# Tuning a minibinder against an Asgard Roadblock/LC7 protein

An arginine projects from a loop of the target, a Roadblock/LC7 domain-containing protein from the Asgard group. It offers a binder both a positive charge and a long side chain to lean against, beside a helical surface rich in alanine and other nonpolar residues. The starting design, a 94-residue minibinder, faced this site with its third and fourth helices.

Target sequence: MSEGRSDRLTRVLEELFKRGNGRFQSAVVTNERGLIVTKMIRGDHPDESLAAMTALLSDASVRVNSNLELGNPESAIVRSSTAQLAVKEFPVRKKPFRIGLVVKEKKTRWWRRGLTPEKIEESLSEAAESVREILESK

Starting binder: DDDDREPKNPKDVIAMSKSILEELAKSSNPEVRKLAEQAISLLEKLAKKDEGAAVAFVARYYLGVLREAKREKDSDDEIKSFLRQMIAGLKALQ

Modelled complex:
Amino acid sequence: MSEGRSDRLTRVLEELFKRGNGRFQSAVVTNERGLIVTKMIRGDHPDESLAAMTALLSDASVRVNSNLELGNPESAIVRSSTAQLAVKEFPVRKKPFRIGLVVKEKKTRWWRRGLTPEKIEESLSEAAESVREILESK
Amino acid sequence: DDDDREPKNPKDVIAMSKSILEELAKSSNPEVRKLAEQAISLLEKLAKKDEGAAVAFVARYYLGVLREAKREKDSDDEIKSFLRQMIAGLKALQ
């Protein structure tokens, strides 16, 4: 018996959160129109707010890179004193899907570093590829 | 038809966004009407605060989304989702 598409998408976010070691608070995946495809909300922000912020940050990063001729953005991260919002745009059947991820910001002990932008980007890339494979499968 | 016209400046973005929201405020669906009216009220309130660039940025993004929803004849449920997202984006500027 095969697992349904919705369940497989939820599992992608479960695996994403395991990589975060408790620091990933919420995630949303949206299609090219901005509609939520799958989500995992553990923070106090509504899913529609995260979807909106994901879309706005992604659009801003595309506009910045286009205007400065920097190429296609791989991701964008906004860091605050308490959290980071990271977004990644990726193609599904040539249409721009997006992941938005809220990462809890904790003061890092001198012997332990927090999540780097590189590790956040790696986690987003793995989740994006998993989503693409699920949505592009027959 | 000017559905693809680019806004010239922040005031134009706001006016064009308000225009498409006013069309939605005439929807036969009462939830779409309510959300459109809420978005208009919030947009007008924020535009009065002299917050030009940020309000215009949010408005420009959702102007494009709502224009596409009109062209594609999106369902009321999809339009409600876009309106809720727009409202969330505008509320973030309060």

Nothing was tested at the bench; all structures and effects on binding were predicted by a model. Each variant was built on the best binder so far, called the working design, and compared with it. Mutations always refer to the binder.

## E68→D + D74→L

Binder E68, in helix 3, and D74, in the following loop, both formed salt bridges with target R33. Predicted affinity decreased after the double mutation, which was dropped. The variant could not be placed reliably on the target. Losing the charge at 74 may have mattered, but neither change was tested alone.

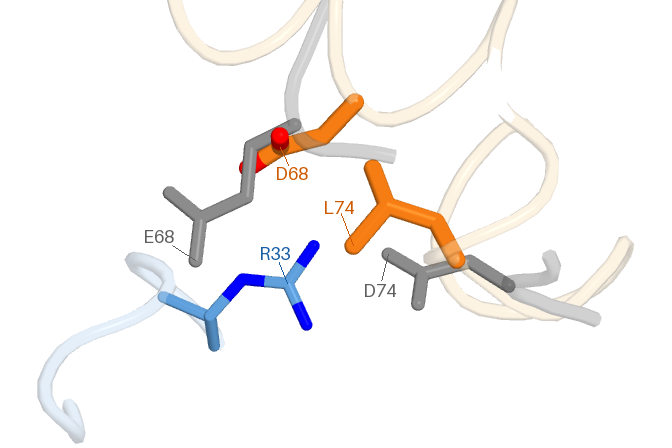
E68→D + D74→L overlaid on the earlier pose near target R33, with old side chains gray, new ones orange and target residues blue. The close-ups each come from a single predicted structure, whose polar contacts are dashed; some don't hold up in repeat predictions, and the text doesn't count them.

## F57→M

Binder F57, in helix 3, rested against target L56 and A60. The computed effect of methionine was about neutral, so the working design stayed unchanged. M57 only grazed those residues, suggesting that close packing here was dispensable at this stage.

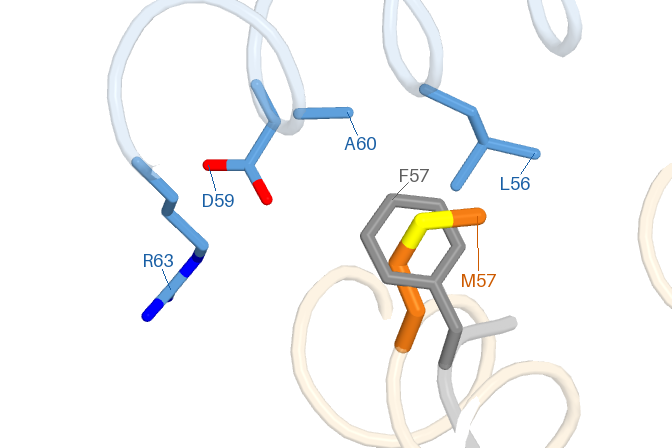
F57→M with target L56, D59, A60 and R63.

## V65→A

Binder V65, in helix 3, had no persistent contact with the target. When alanine was modeled, the complex was destabilized, and valine stayed. No dependable binding arrangement emerged, and the contacts did not explain the loss.

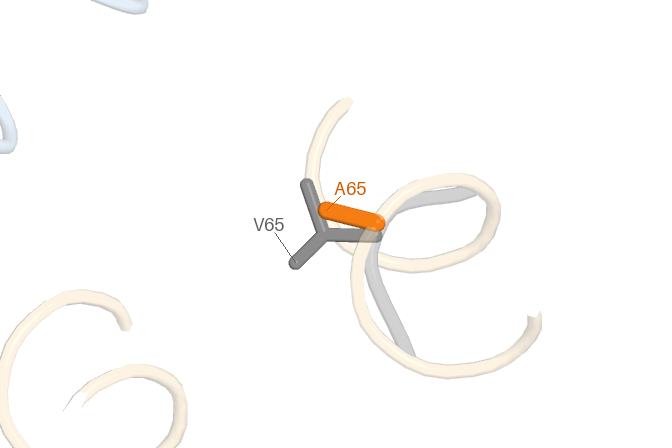
V65→A overlaid on the earlier pose, with no target residue close enough to draw.

## Y62→V

Binder Y62, also in helix 3, lay against target L56. With valine there, engagement was predicted to be impaired, and the mutation was discarded. The binder's placement became uncertain. A small, branched residue may have supported this helix less well than the aromatic ring had.

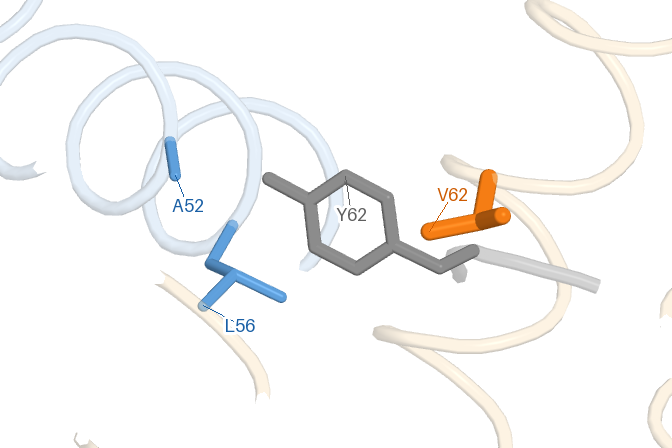
Y62→V with target A52 and L56.

## Q85→V

Binder Q85, in helix 4, hydrogen-bonded to the backbone of target G34 and touched A52. There was reason to expect weaker binding with valine, so glutamine remained. The variant had no well-defined position on the target, plausibly because a valine side chain cannot make that hydrogen bond.

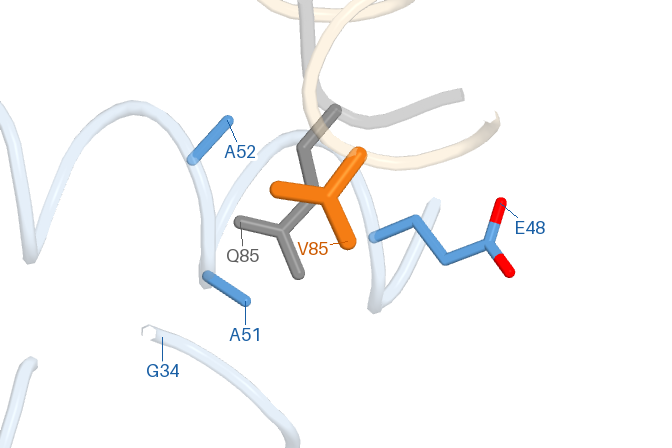
Q85→V with target G34, E48, A51 and A52.

## F82→L

Binder F82, in helix 4, leaned on R33 and L35 in the target loop. Predicted affinity increased with leucine, and this variant became the working design. L82 kept only the L35 contact, while binder V65 now reached target R33. The smaller hydrophobic side chain may have let helix 3 settle closer to the loop.

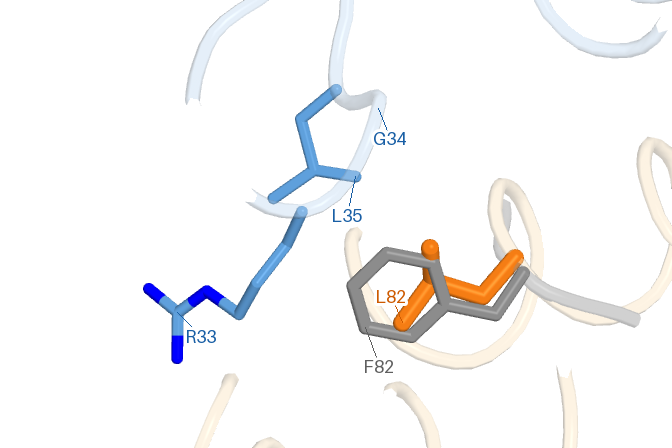
F82→L with target R33, G34 and L35.

## R84→K + Q85→R

In helix 4, binder R84 formed a salt bridge with target E48, while Q85 bonded to the target's G34 backbone and touched E48 and A52. The predicted effect of the pair was strongly negative, and it was rejected. No trustworthy pose resulted. Lysine preserved the charge at 84, making the bulkier residue at 85 a suspect, though this variant could not separate the two.

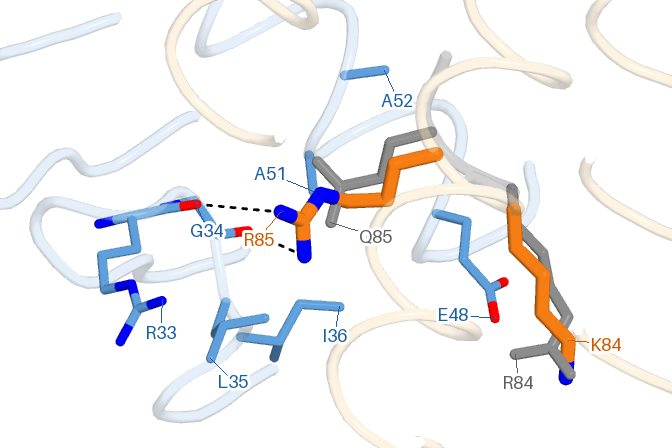
R84→K + Q85→R with target residues including G34, E48 and A52.

## R84→D

This mutation reversed the charge of binder R84, the partner of target E48. The modeled complex was destabilized, so arginine was retained. D84 still touched E48, and binder Q85 gained a hydrogen bond to it, but the salt bridge was gone. Placing two acids together probably cost more than the new bond returned.

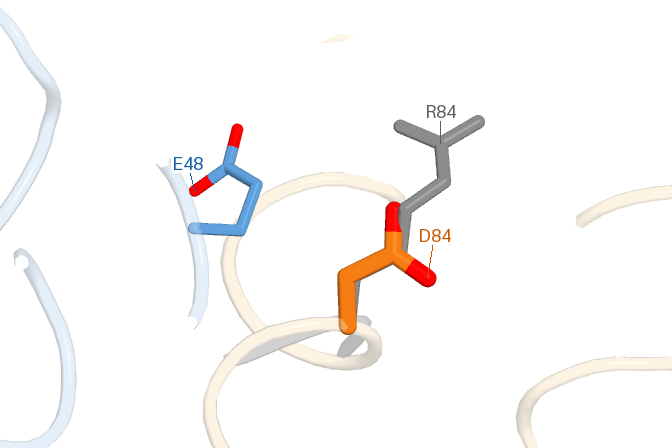
R84→D with target E48.

## Y61→R + E72→D

In helix 3, binder Y61 covered target A55, L56 and D59, while E72 brushed target R33. With both mutations, engagement was expected to be enhanced, and they entered the working design.

R61 still lay across A55 and L56 and formed a salt bridge with D59, despite approaching the target's positive R98. Binder D72 and E68 gained salt bridges to R33, although binder R71 also came near that charge. Binder Q85 picked up target A51, while Y62 and E68 lost their packing against the target. Better charge pairing probably outweighed these costs.

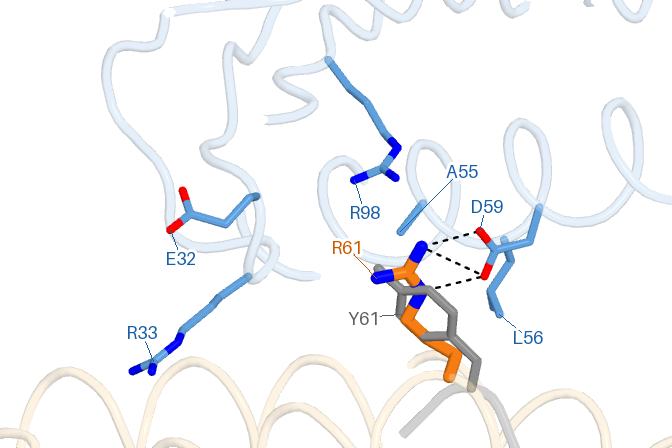
Y61→R with target residues including A55, L56, D59 and R98.

## D74→E + G89→V

The binder's loop residue D74 paired with target R33, and G89, in helix 4, lightly touched target A52, M53 and L56. There was reason to expect much weaker binding, and neither mutation was kept. E74 preserved the salt bridge and added packing on R33. V89 pressed against A52, while binder R61 lost its packing on L56. Valine may have wedged the helices apart, although its effect was not isolated.

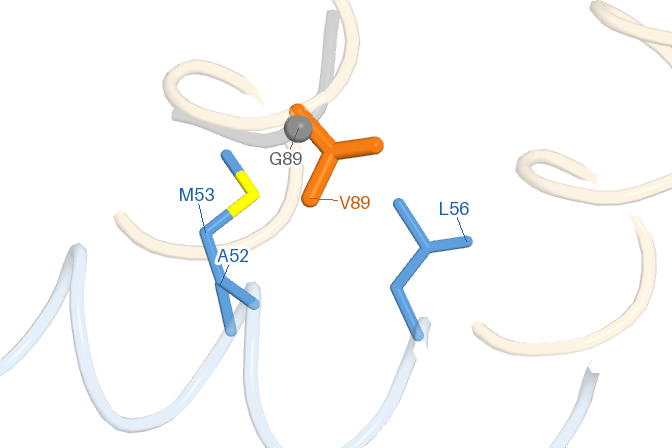
G89→V with target A52, M53 and L56.

## Q85→R

Binder Q85 now sat among target E48, A51 and A52, still bonded to the G34 backbone. Predicted affinity decreased sharply with arginine alone, and glutamine stayed. The variant could not be positioned with confidence. Since valine had also fared poorly, this spot seemed to need glutamine's particular length and hydrogen-bonding amide.

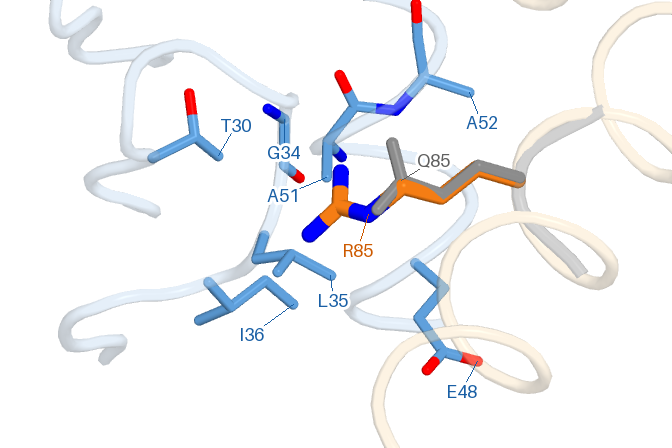
Q85→R overlaid on the earlier pose, with target residues including G34, E48, A51 and A52.

## E68→G + E78→D

Binder E68 formed a salt bridge with target R33, and E78, in helix 4, touched target L35. The computed effect was strongly positive, and both mutations joined the working design. G68 hardly reached R33, D78 kept the L35 contact, and binder L82 gained packing against R33. Trimming these side chains may have let the target loop fit more snugly despite the lost bridge, but neither could be credited alone.

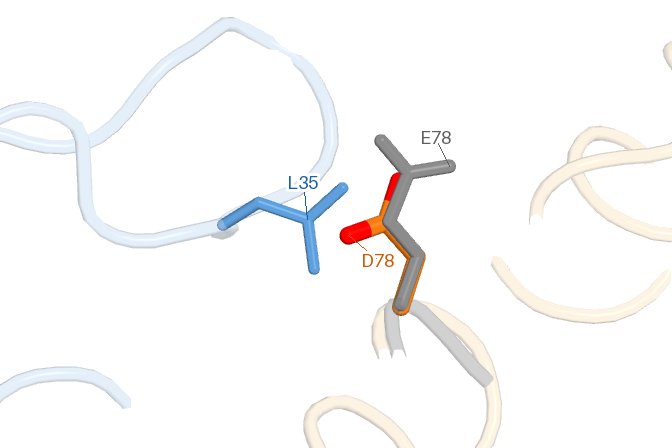
E78→D with target L35.

## F57→M + R60→E

Binder F57 now spanned target L56, D59, A60 and R63, and its helix 3 neighbor R60 sat near the like charge of R63. When the pair was modeled, the complex was destabilized, and the variant was set aside. M57 retained only A60, and E60 scarcely reached R63. The charge reversal yielded no salt bridge, so lost ring packing may have dominated.

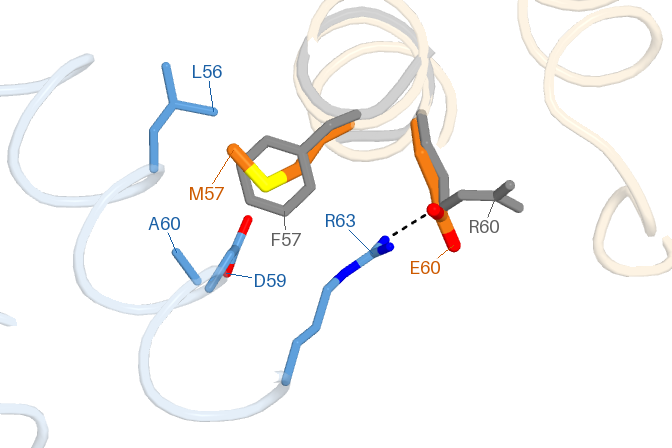
F57→M + R60→E with target L56, D59, A60 and R63.

## R61→Y

Binder R61 lay over target A55 and L56 and paired with D59. With tyrosine restored, engagement was predicted to be impaired, so arginine stayed. Y61 touched all of these and hydrogen-bonded to target R98, but made no salt bridge. Binder Y62 regained target L56, while F57 lost target R63 and Q85 lost target A51. This reversion isolated a benefit of R61, probably from its charge pairing.

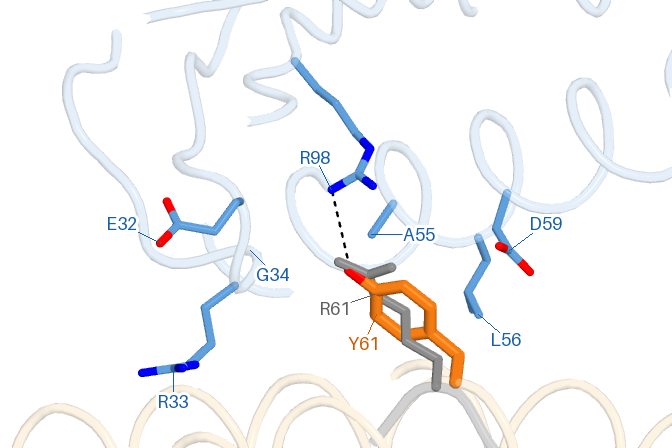
R61→Y with target residues including A55, L56, D59 and R98.

## D1→S + A15→S

Neither binder D1, at the chain's start, nor A15, in helix 1, made lasting target contact. Binding was expected to be neither stronger nor weaker, and the mutations were not adopted. Both serines also stayed off the interface, which likely explained the indifference.

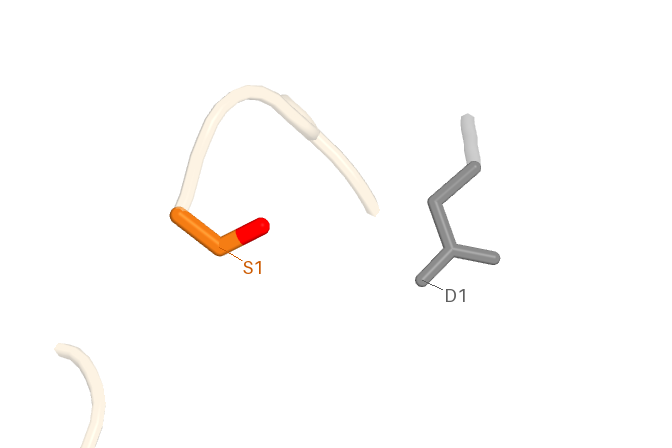
D1→S with the old binder overlaid on the new pose and no target residue close enough to draw.

## F57→M + Y62→F

Binder F57 covered target L56, D59, A60 and R63, whereas Y62 only skimmed target A52 and L56. Predicted affinity decreased, and the pair was dropped. M57 made only a glancing contact with A60, as did F62 with A52. Methionine had been tolerated earlier, but perhaps cost more once F57 had broader contacts. Loss of the tyrosine hydroxyl could also have contributed.

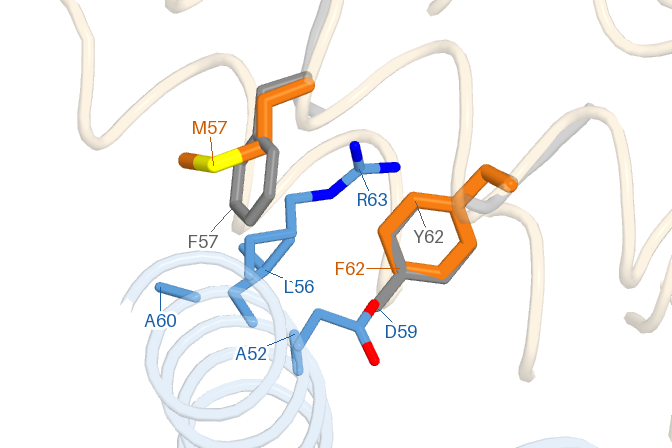
F57→M + Y62→F with target A52, L56, D59, A60 and R63.

## D12→E + V65→A

Binder D12, in helix 1, had no regular target partner, while V65 rested on target R33. The predicted effect was negative, leaving the working design unchanged. E12 stayed off the interface, A65 hardly touched R33, and binder R60 no longer neighbored target R63. Shortening V65 was the likelier cause, since that mutation had also been unfavorable alone.

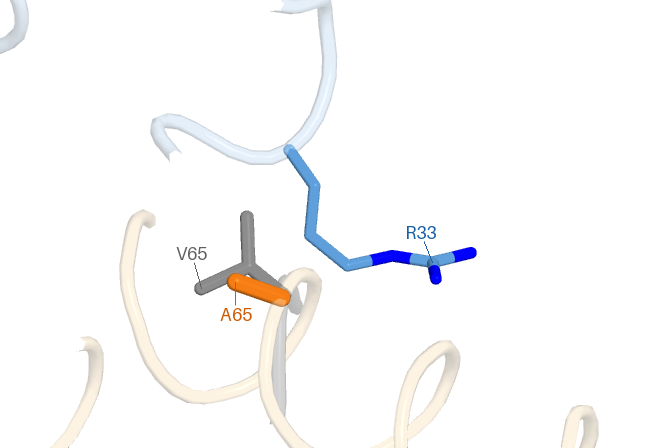
V65→A with target R33.

## What this target wants from a binder

The best design carried Y61→R + E68→G + E72→D + E78→D + F82→L. It was predicted to bind far better than the starting design, with a confidently modeled interface.

Final binder: DDDDREPKNPKDVIAMSKSILEELAKSSNPEVRKLAEQAISLLEKLAKKDEGAAVAFVARRYLGVLRGAKRDKDSDDDIKSLLRQMIAGLKALQ

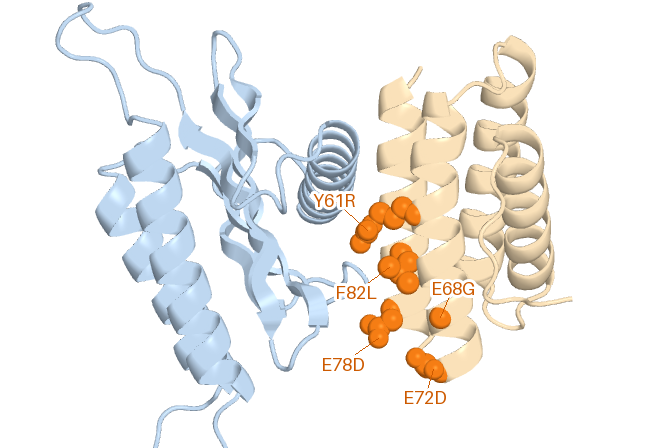
The final complex, with the target pale blue, the binder pale orange and side chains that differ from the start as orange spheres.

Along the target's helical surface, the predictions favored an aromatic ring at binder position 57 and an arginine at 61 that could cover target A55 and L56 while pairing with D59. In helix 4, they favored a positive residue at 84 opposite target E48, and glutamine at 85 to reach the target's G34 backbone.

Around target R33 and L35, the preferred binder combined medium-sized hydrophobic residues, V65 and L82, with short acids: D72 and D74 pairing with R33, and D78 resting on L35. Glycine at 68 belonged to this arrangement, though its own contribution remained unresolved.

The predictions argued against an acid at binder position 84, valine or arginine at 85, and shrinking Y62 to valine or V65 to alanine. More tentatively, they favored leaving position 89 small, where the two proteins had little room between them.